# Editing a nanobody against a DUF4649 family protein

The target is a DUF4649 family protein from Lactococcus.

Target sequence: MMKLIGKLQNGMTFTEEFDGVNDFLALQQSDYNAIADEIEVVEVKIADEVLDFKGNMGQLYYELMK

Starting nanobody, numbered sequentially along the chain: QVQLVESGGGLVQAGGSLRLSCVVSGSPDKGYVMGWYRQAPGKQRELVAAINDVGSTFYVDSVKGRFTISKDNAKKTVYLQMNSLKPEDTADYFCNLASVRRGGSDVWGQGTQVTVSS

Predicted starting complex, target first:
């Protein structure tokens, strides 16, 4: 289980949930359905543990691909 | 594909109330943000209120305590209840579905005019 909270430029947040990290990675490899790279990451939980991460969705993708 | 259709605008006296409706056709993605924007003559379109997929809301300071955004998932409708209306609330009001996707664009309705007379 992976849970994301993203933040739009207007200050509003939204949530996305994935069965696991690989599902997030697969989504981010898509051309159109990926969460836009510039969106700020507010919080990431993997298996109910908060990941210590700061950055945008594009940077999160690279961090998790390692 | 998602389409948004606003209704509920009109002429109202200052101090009055209106409820705007935004009917959503299609199915937005799980993570979404919808909002109401307004544009007065000669001004840029500005955010008024927003609501996300889990029901959290945001309001600009000028409307806090007077406007309420809400949603009805069964009717696929987002509402803006506008109370204590002022002449400065006069504007064209637009419903918006913000895109969180790389290839996506915001979806906008056609607008509904609200005119508040003094």
């Amino acid at each position: 289980m992976m849970k994301l909270i993203g933040k739009l430029q207007n200050g509003m947040t939204f949530t996305e949930e994935f069965d696991g990290v690989n599902d997030f990675l697969a989504l981010q490899q898509s051309d159109y359905n990926a969460i836009a790279d510039e969106i700020e990451v507010v919080e990431v939980k993997i298996a109910d543990e908060v990941l210590d991460f700061k950055g945008n969705m594009g940077q999160l993708y690279y961090e998790l691909m390692k | 594909q998602v389409q948004l259709v606003e209704s509920g605008g009109g002429l109202v006296q200052a101090g009055g109330s209106l409820r705007l409706s935004c009917v959503v056709s299609g199915s937005p993605d799980k993570g979404y943000v919808m909002g109401w924007y307004r544009q007065a003559p000669g001004k840029q379109r500005e955010l008024v209120a927003a609501i996300n997929d889990v029901g959290s809301t945001f309001y600009v300071d000028s409307v806090k305590g007077r406007f309420t955004i809400s949603k009805d998932n069964a009717k696929k409708t987002v509402y803006l209840q506008m109370n204590s209306l002022k002449p400065e609330d006069t504007a064209d009001y637009f419903c918006n579905l913000a895109s969180v996707r790389r290839g996506g664009s915001d979806v906008w309705g056609q607008g509904t005019q609200v005119t508040v007379s003094s």

The structures and the direction of every binding change described here were computed, and no measurement has confirmed them.

## R101G/R102W

Both edits fell in CDR3. Arg101 formed a salt bridge with the target's Glu16, packed on Asn33 and hydrogen-bonded to that residue's backbone. Arg102 paired with the target's Asp37, packed on Ala34, reached the backbones of Gln28 and Ser30, and shared a backbone-to-backbone hydrogen bond with Ala34.

The mutant was much less likely to bind, by the model, so the parent stayed in place. Its pose was too uncertain to read new contacts from. A likely factor is charge: neither glycine nor tryptophan can replace an arginine's positive charge beside Glu16 or Asp37.

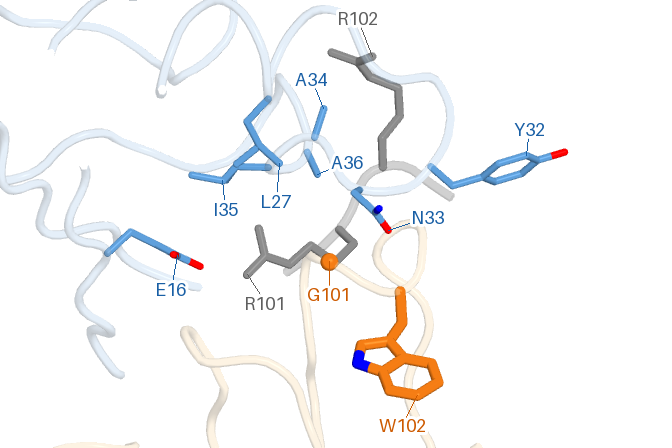
R101G and R102W near the target's Glu16, Asn33 and Ala34, with the old side chains in gray, the new ones in orange and the target's residues in blue. Each close-up shows one of several predicted models, with close polar atoms joined by dashes; the description keeps to bonds found in a majority of the models.

## V33N/A50Y

Val33 in CDR1 packed on the target's Leu8 and Met12, and Ala50 in CDR2 also packed on Met12.

This mutant ranked level with the parent, which was kept. Asn33 lost the packing and came only loosely near Phe14. Tyr50 still packed on Met12 and added a hydrogen bond to the backbone of Thr13. The gain at one position may have offset the loss at the other, since asparagine is too polar to suit a greasy patch.

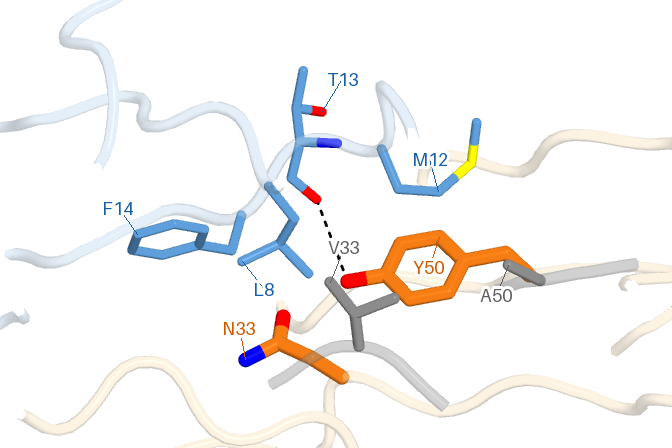
V33N and A50Y beside the target's Leu8, Met12, Thr13 and Phe14.

## N52S/R101G/G103R

Asn52 in CDR2 packed on the target's Met12 and Thr13 and hydrogen-bonded to Thr13's backbone. Arg101 had the contacts described above, and Gly103 in CDR3 shared a backbone-to-backbone hydrogen bond with the target's Tyr32.

The three edits together were predicted to weaken binding, and none was carried forward. No reliable placement emerged for the new residues. Losing Arg101's long, charged side chain probably contributed, but the edits cannot be separated.

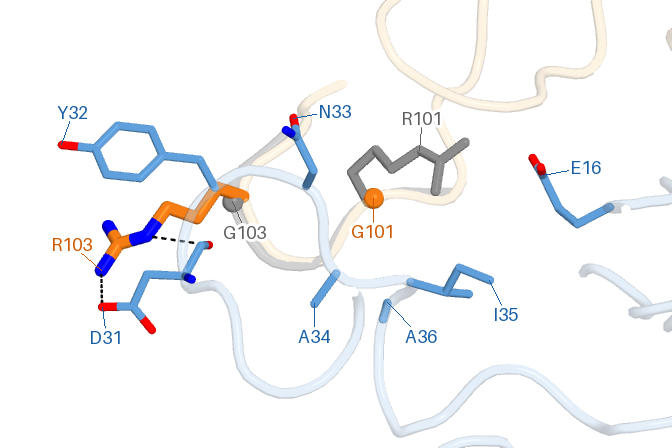
R101G and G103R near the target's Glu16, Asp31, Tyr32 and Asn33.

## G31A/D53N/F58L

Gly31 in CDR1 sat near the target's Phe14, Thr15 and Glu16 without firm contact. In CDR2, Asp53 hydrogen-bonded to Thr15 and Phe58 packed on Met12.

The mutant was predicted to bind better, and all three edits passed into the new parent. Ala31 packed on Glu16, Asn53 hydrogen-bonded to Thr15's backbone, and Leu58 packed on Gly11 as well as Met12. There were costs: Val100 lost its packing on Ile39, and the nanobody's Asp29 came close to Glu16, which has the same charge. Removing Asp53's negative charge from a region that contains Glu16 may have helped, though no single edit can take the credit.

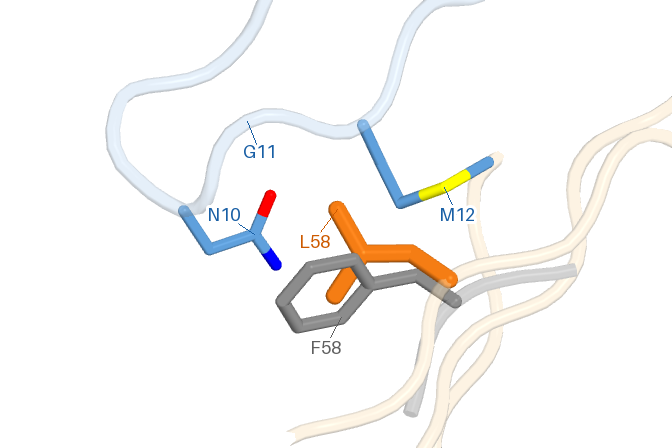
F58L beside the target's Asn10, Gly11 and Met12.

## Y32E/V100E/G103V

The nanobody's Tyr32, in CDR1, sat loosely near the target's Phe14. Val100 in CDR3 packed on Phe14 and shared a backbone-to-backbone hydrogen bond with Ala36, and Gly103 still had its backbone bond to the target's Tyr32.

By the model, this version was less likely to bind, and the parent stayed. Glu32 and Glu100 both packed on Phe14, but each also placed a negative charge near the target's Glu16. That repulsion is the likeliest reason. Val103 packed on the target's Tyr32 in place of the backbone bond.

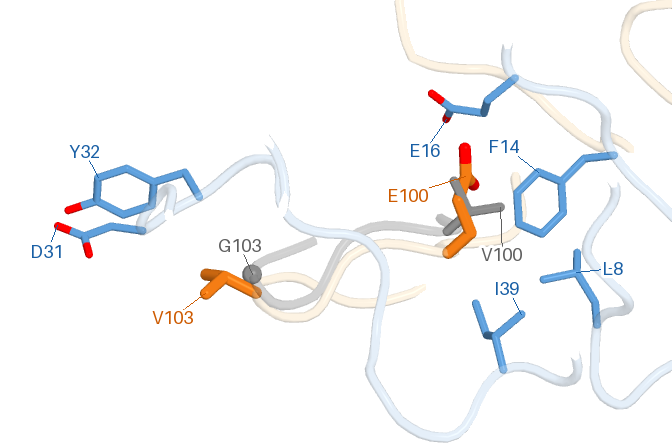
V100E and G103V among the target's Phe14, Glu16, Tyr32 and Ile39.

## A50D/N52S/L58D

All three positions lie in CDR2 and packed on the target's Met12. Asn52 also packed on Thr13 and hydrogen-bonded to both its side chain and its backbone, while Leu58 also touched Gly11.

The mutant ranked far lower than the parent and was dropped. The model gave no dependable view of its contacts. Two new negative charges facing greasy Met12 are a plausible cause.

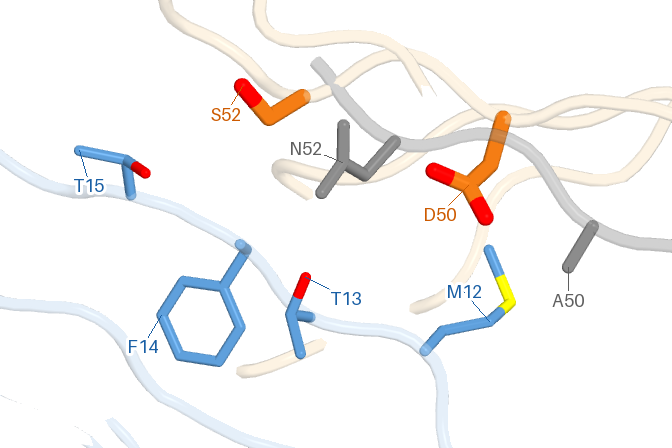
N52S and A50D near the target's Met12, Thr13 and Thr15.

## A31G/L58F

These edits restored the starting residues at two positions while keeping Asn53. Ala31 packed on the target's Glu16, and Leu58 on Gly11 and Met12.

The change was predicted to weaken binding, so Ala31 and Leu58 remained. Gly31 had no side chain to pack on Glu16, and Phe58 kept Met12 but lost Gly11. Val100 regained Ile39, and Asp29 was no longer close to Glu16, yet neither shift made up the difference. The alanine and leucine therefore appear to help as a pair; their separate shares are unknown.

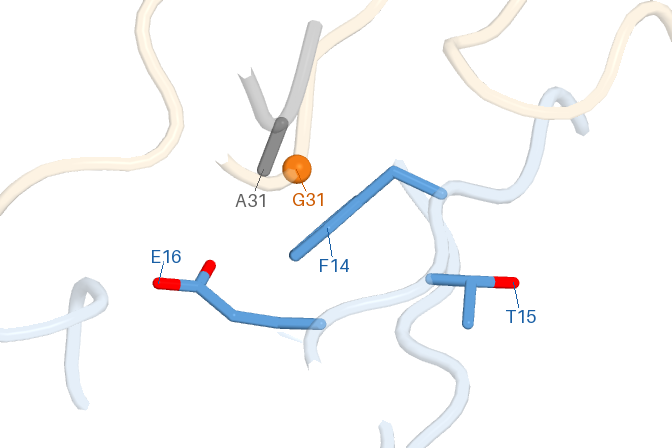
A31G near the target's Phe14, Thr15 and Glu16.

## N52I/S56T/R101Y

Asn52 held Met12 and Thr13 as before, Ser56 in CDR2 lay loosely near Met12, and Arg101 kept its salt bridge with the target's Glu16 and its contacts with Asn33.

This mutant was much less likely to bind, by the model, and the parent was retained. Its contacts could not be modelled with confidence. Isoleucine's side chain cannot form the hydrogen bonds Asn52 made, and tyrosine lacks arginine's positive charge; either loss could have mattered.

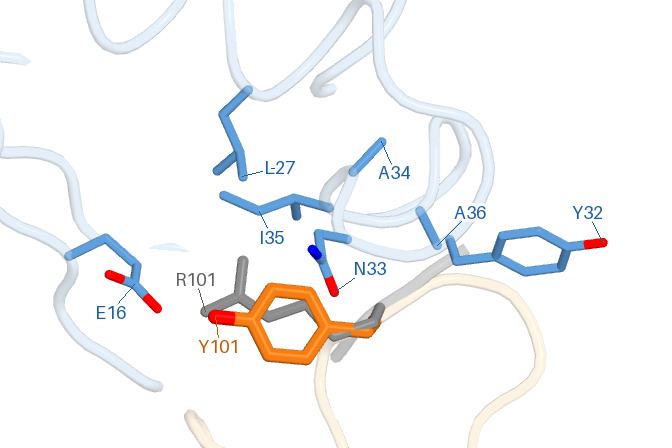
R101Y near the target's Glu16, Tyr32, Asn33 and Ala34.

## I51V/S56V/G103F

Ile51 and Ser56, both in CDR2, were only loosely near the target's Met12, and Gly103 had its backbone bond to Tyr32.

The outcome was about even with the parent, and nothing was carried forward. Val51 and Val56 still made no firm contact. Phe103 packed on the target's Asp31 in place of the backbone bond, which may have been a roughly equal exchange.

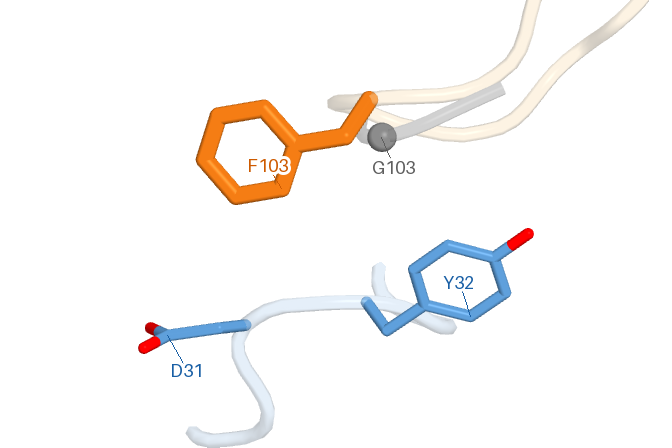
G103F beside the target's Asp31 and Tyr32.

## I51P/G103L

The same two positions, 51 and 103, changed again from the same parent residues, with the same starting contacts.

The mutant ranked worse, and the parent stayed. Pro51 had no steady contact, while Leu103 packed on the target's Asp31 and Tyr32 without the backbone bond. Elsewhere, Tyr37 gained a hydrogen bond to Asn10, but Ala31 lost Glu16 and Val33 exchanged Leu8 for Phe14. With contacts both gained and lost, the cause remains open.

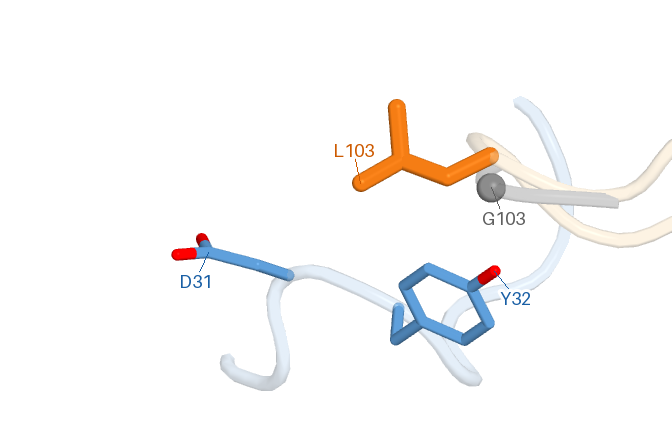
G103L beside the target's Asp31 and Tyr32.

## N53R/V54T/S56R

Asn53 hydrogen-bonded to the backbone of the target's Thr15. Val54 and Ser56, also in CDR2, lay loosely near Thr15 and Met12 respectively.

The model predicted worse binding, and the edits were discarded. Arg53 lost the hydrogen bond, and Thr54 made no steady contact. Arg56 did pack on Met12, but Asn52 lost its packing on Thr13 and its hydrogen bond to that side chain. Bulky, charged arginines probably fit this stretch poorly.

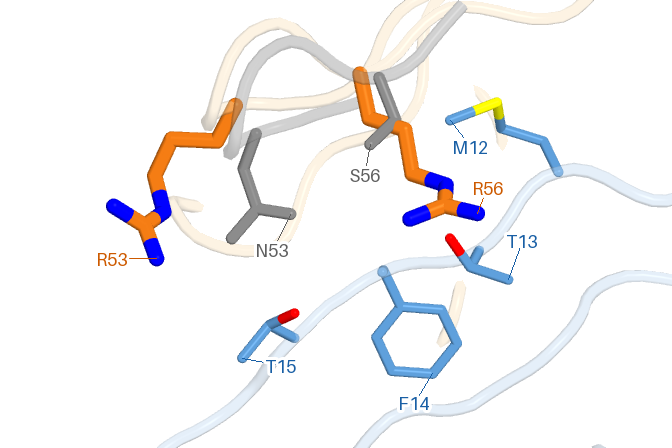
S56R and N53R near the target's Met12, Thr13 and Thr15.

## A98W/R101K

Ala98 in CDR3 sat loosely near the target's Leu8, while Arg101 bridged to Glu16 and held Asn33.

This pair was predicted to weaken binding, and the parent was kept. Trp98 packed on Leu8 and Asn10. Lys101 kept its packing on Asn33 but lost both the salt bridge and the hydrogen bond. The nanobody's Lys30 bridged to Glu16 instead, and its Tyr32 gained contacts with Phe14 and Glu16. The contacts do not settle why the mutant fell behind.

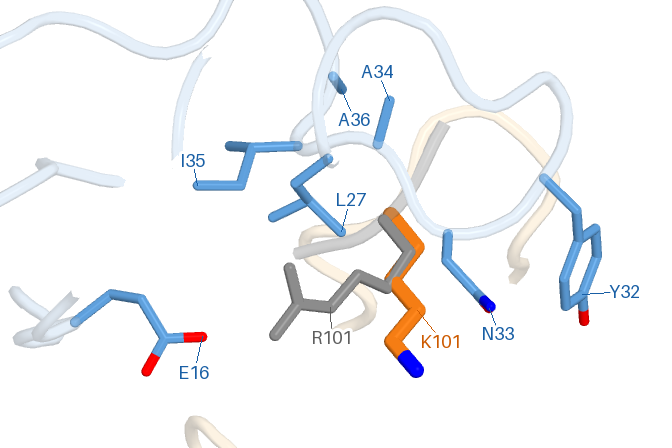
R101K near the target's Glu16, Asn33 and Ala34.

## A50D/N52Y

Ala50 packed on the target's Met12, and Asn52 kept its packing and hydrogen bonds at Met12 and Thr13.

The mutant ranked far worse, so neither edit was adopted. Again, no trustworthy contacts could be read. A negative charge against greasy Met12 may explain part of the drop, and tyrosine is much larger than the asparagine it replaced.

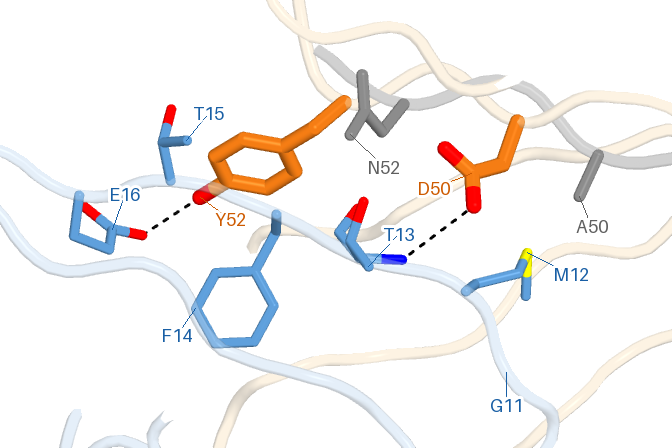
N52Y and A50D near the target's Gly11, Met12 and Thr13.

## V33F/N53L/V54L

Val33 packed on the target's Leu8 and Met12, Asn53 hydrogen-bonded to Thr15's backbone, and Val54 lay loosely near Thr15.

The model predicted much weaker binding, and the parent remained. The mutant's pose was unreliable. Leucine's side chain cannot form Asn53's hydrogen bond, which probably hurt; phenylalanine's extra bulk at position 33 is another possible factor.

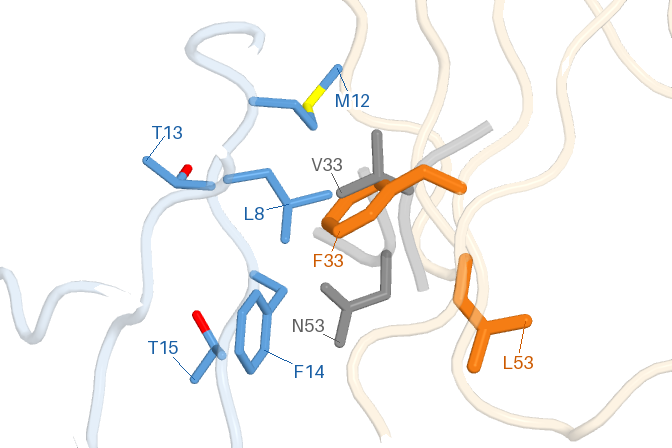
V33F and N53L near the target's Leu8, Met12 and Thr15.

## S99D/V100I

Ser99 in CDR3 had no steady contact with the target. Val100 packed on Phe14 and shared the backbone bond with Ala36.

The mutant was more likely to bind, by the model, and both edits became part of the parent. Ile100 kept those contacts and added packing on the target's Ile39, as a slightly larger greasy side chain might. Asp99 still touched nothing steadily. Around Glu16, Arg101 lost its salt bridge and Ala31 its packing, while Lys30 gained a salt bridge and the nanobody's Tyr32 a hydrogen bond.

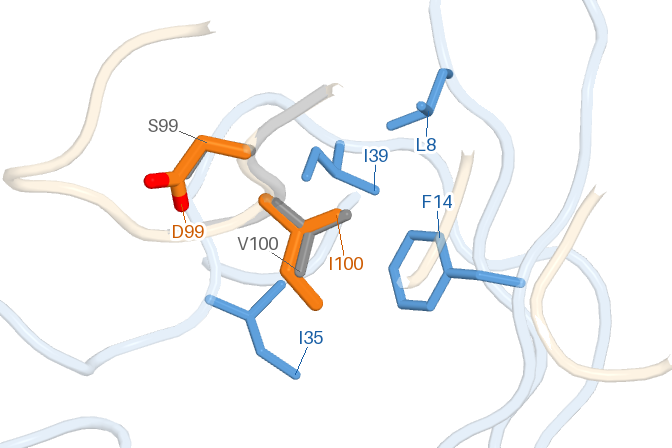
V100I and S99D near the target's Phe14, Ile35 and Ile39.

## Y32L/S56D

The nanobody's Tyr32 now packed on the target's Phe14 and Glu16 and hydrogen-bonded to Glu16. Ser56 remained loosely near Met12.

Together the edits were predicted to strengthen binding, and both were kept in the new parent. Leu32 preserved the packing but gave up the hydrogen bond, while Asp56 lay loosely near Met12 and Thr13. A greasy leucine suits Phe14, but the contacts do not fully explain the gain.

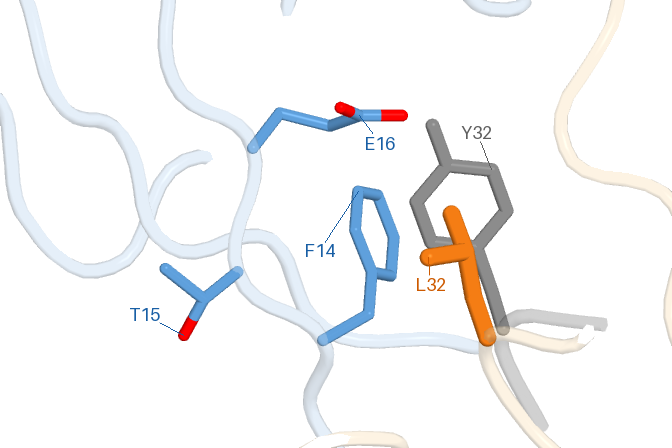
Y32L beside the target's Phe14, Thr15 and Glu16.

## T57F/G103L

Thr57 in CDR2 came only loosely near the target's Met12, and Gly103 held Tyr32 through the backbone.

The mutant ranked lower, leaving the parent unchanged. Phe57 gained no firm contact. Leu103 kept the backbone bond and also packed on the target's Asp31 and Tyr32, so the contacts listed do not account for the decline.

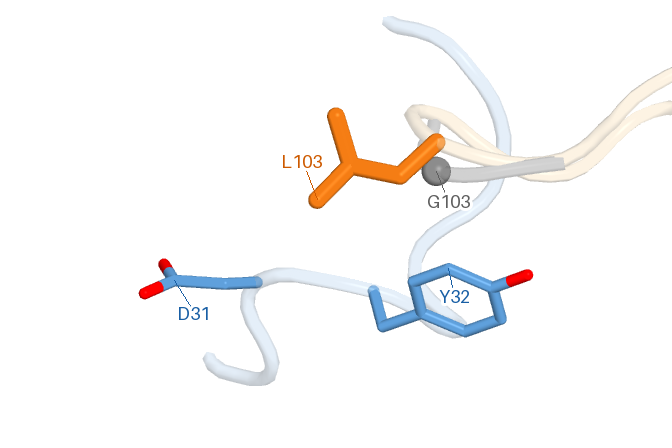
G103L beside the target's Asp31 and Tyr32 in the later parent.

## D56Y/R101K/G103Y

Asp56 lay loosely near the target's Met12 and Thr13. Arg101, no longer bridged to Glu16, packed on Tyr32 and Asn33, and Gly103 kept its backbone bond to Tyr32.

This version was predicted to bind far worse and was rejected. Tyr56 packed on Met12, Lys101 kept only Asn33, and Tyr103 packed on Asp31 and Tyr32 without the backbone bond. Larger side chains brought new packing but no predicted benefit, and the edits cannot be judged separately.

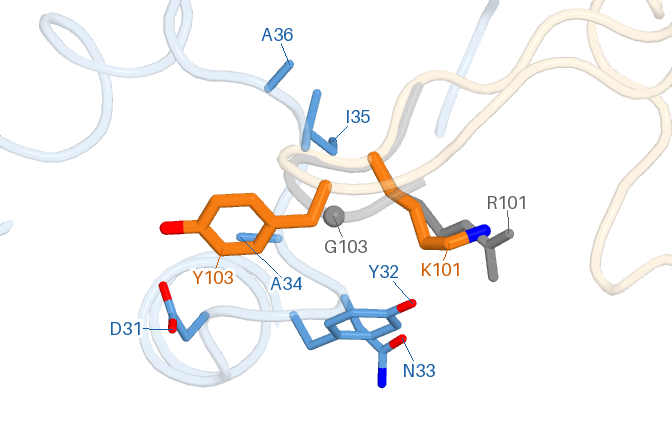
R101K and G103Y near the target's Asp31, Tyr32 and Asn33.

## The best design overall

The Y32L/S56D mutant finished as the best design and was predicted to bind far better than the starting nanobody. It carries G31A, Y32L, D53N, S56D, F58L, S99D and V100I.

Final nanobody: QVQLVESGGGLVQAGGSLRLSCVVSGSPDKALVMGWYRQAPGKQRELVAAINNVGDTLYVDSVKGRFTISKDNAKKTVYLQMNSLKPEDTADYFCNLADIRRGGSDVWGQGTQVTVSS

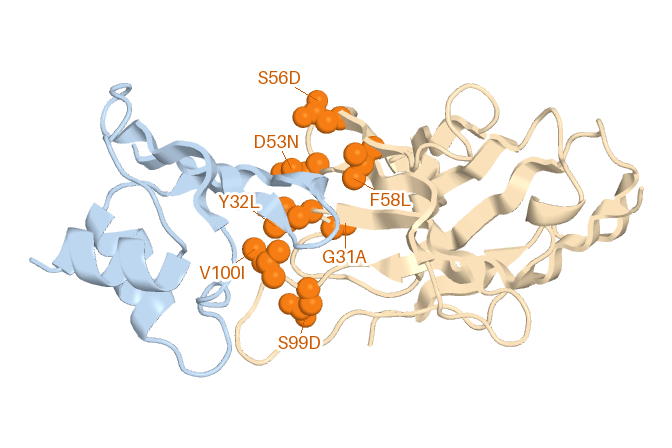
The whole final complex, with the target in pale blue, the nanobody in pale orange and the side chains that differ from the start as orange spheres.

## What this target wants from a binder

The predictions favor compact, greasy side chains against the target's greasy surface. In the final model, Val33 covers Leu8 and Met12, Ala50 and Leu58 meet Met12, and Leu32 and Ile100 pack on Phe14. Position 50 tolerated tyrosine in one pairing, but both mutants with aspartate there fell far behind.

Polar side chains suit the neighboring strand. Asn52 serves Thr13 and Asn53 the backbone of Thr15; every mutant that replaced either asparagine ranked worse, though always with other edits present.

Positive charge belongs near the target's acids: Lys30 at Glu16 and Arg102 at Asp37. Arg101 is best left alone, since every mutant that changed it ranked worse, even though its own salt bridge proved dispensable. Extra negative charge near Glu16 is best avoided, as the glutamates at 32 and 100 suggest.

Gly103 is a sensible residue to keep. Larger replacements often gained packing, but no mutant carrying one beat its parent. The benefits of Asp56 and Asp99 remain uncertain, because each arrived with a partner and neither made a firm contact.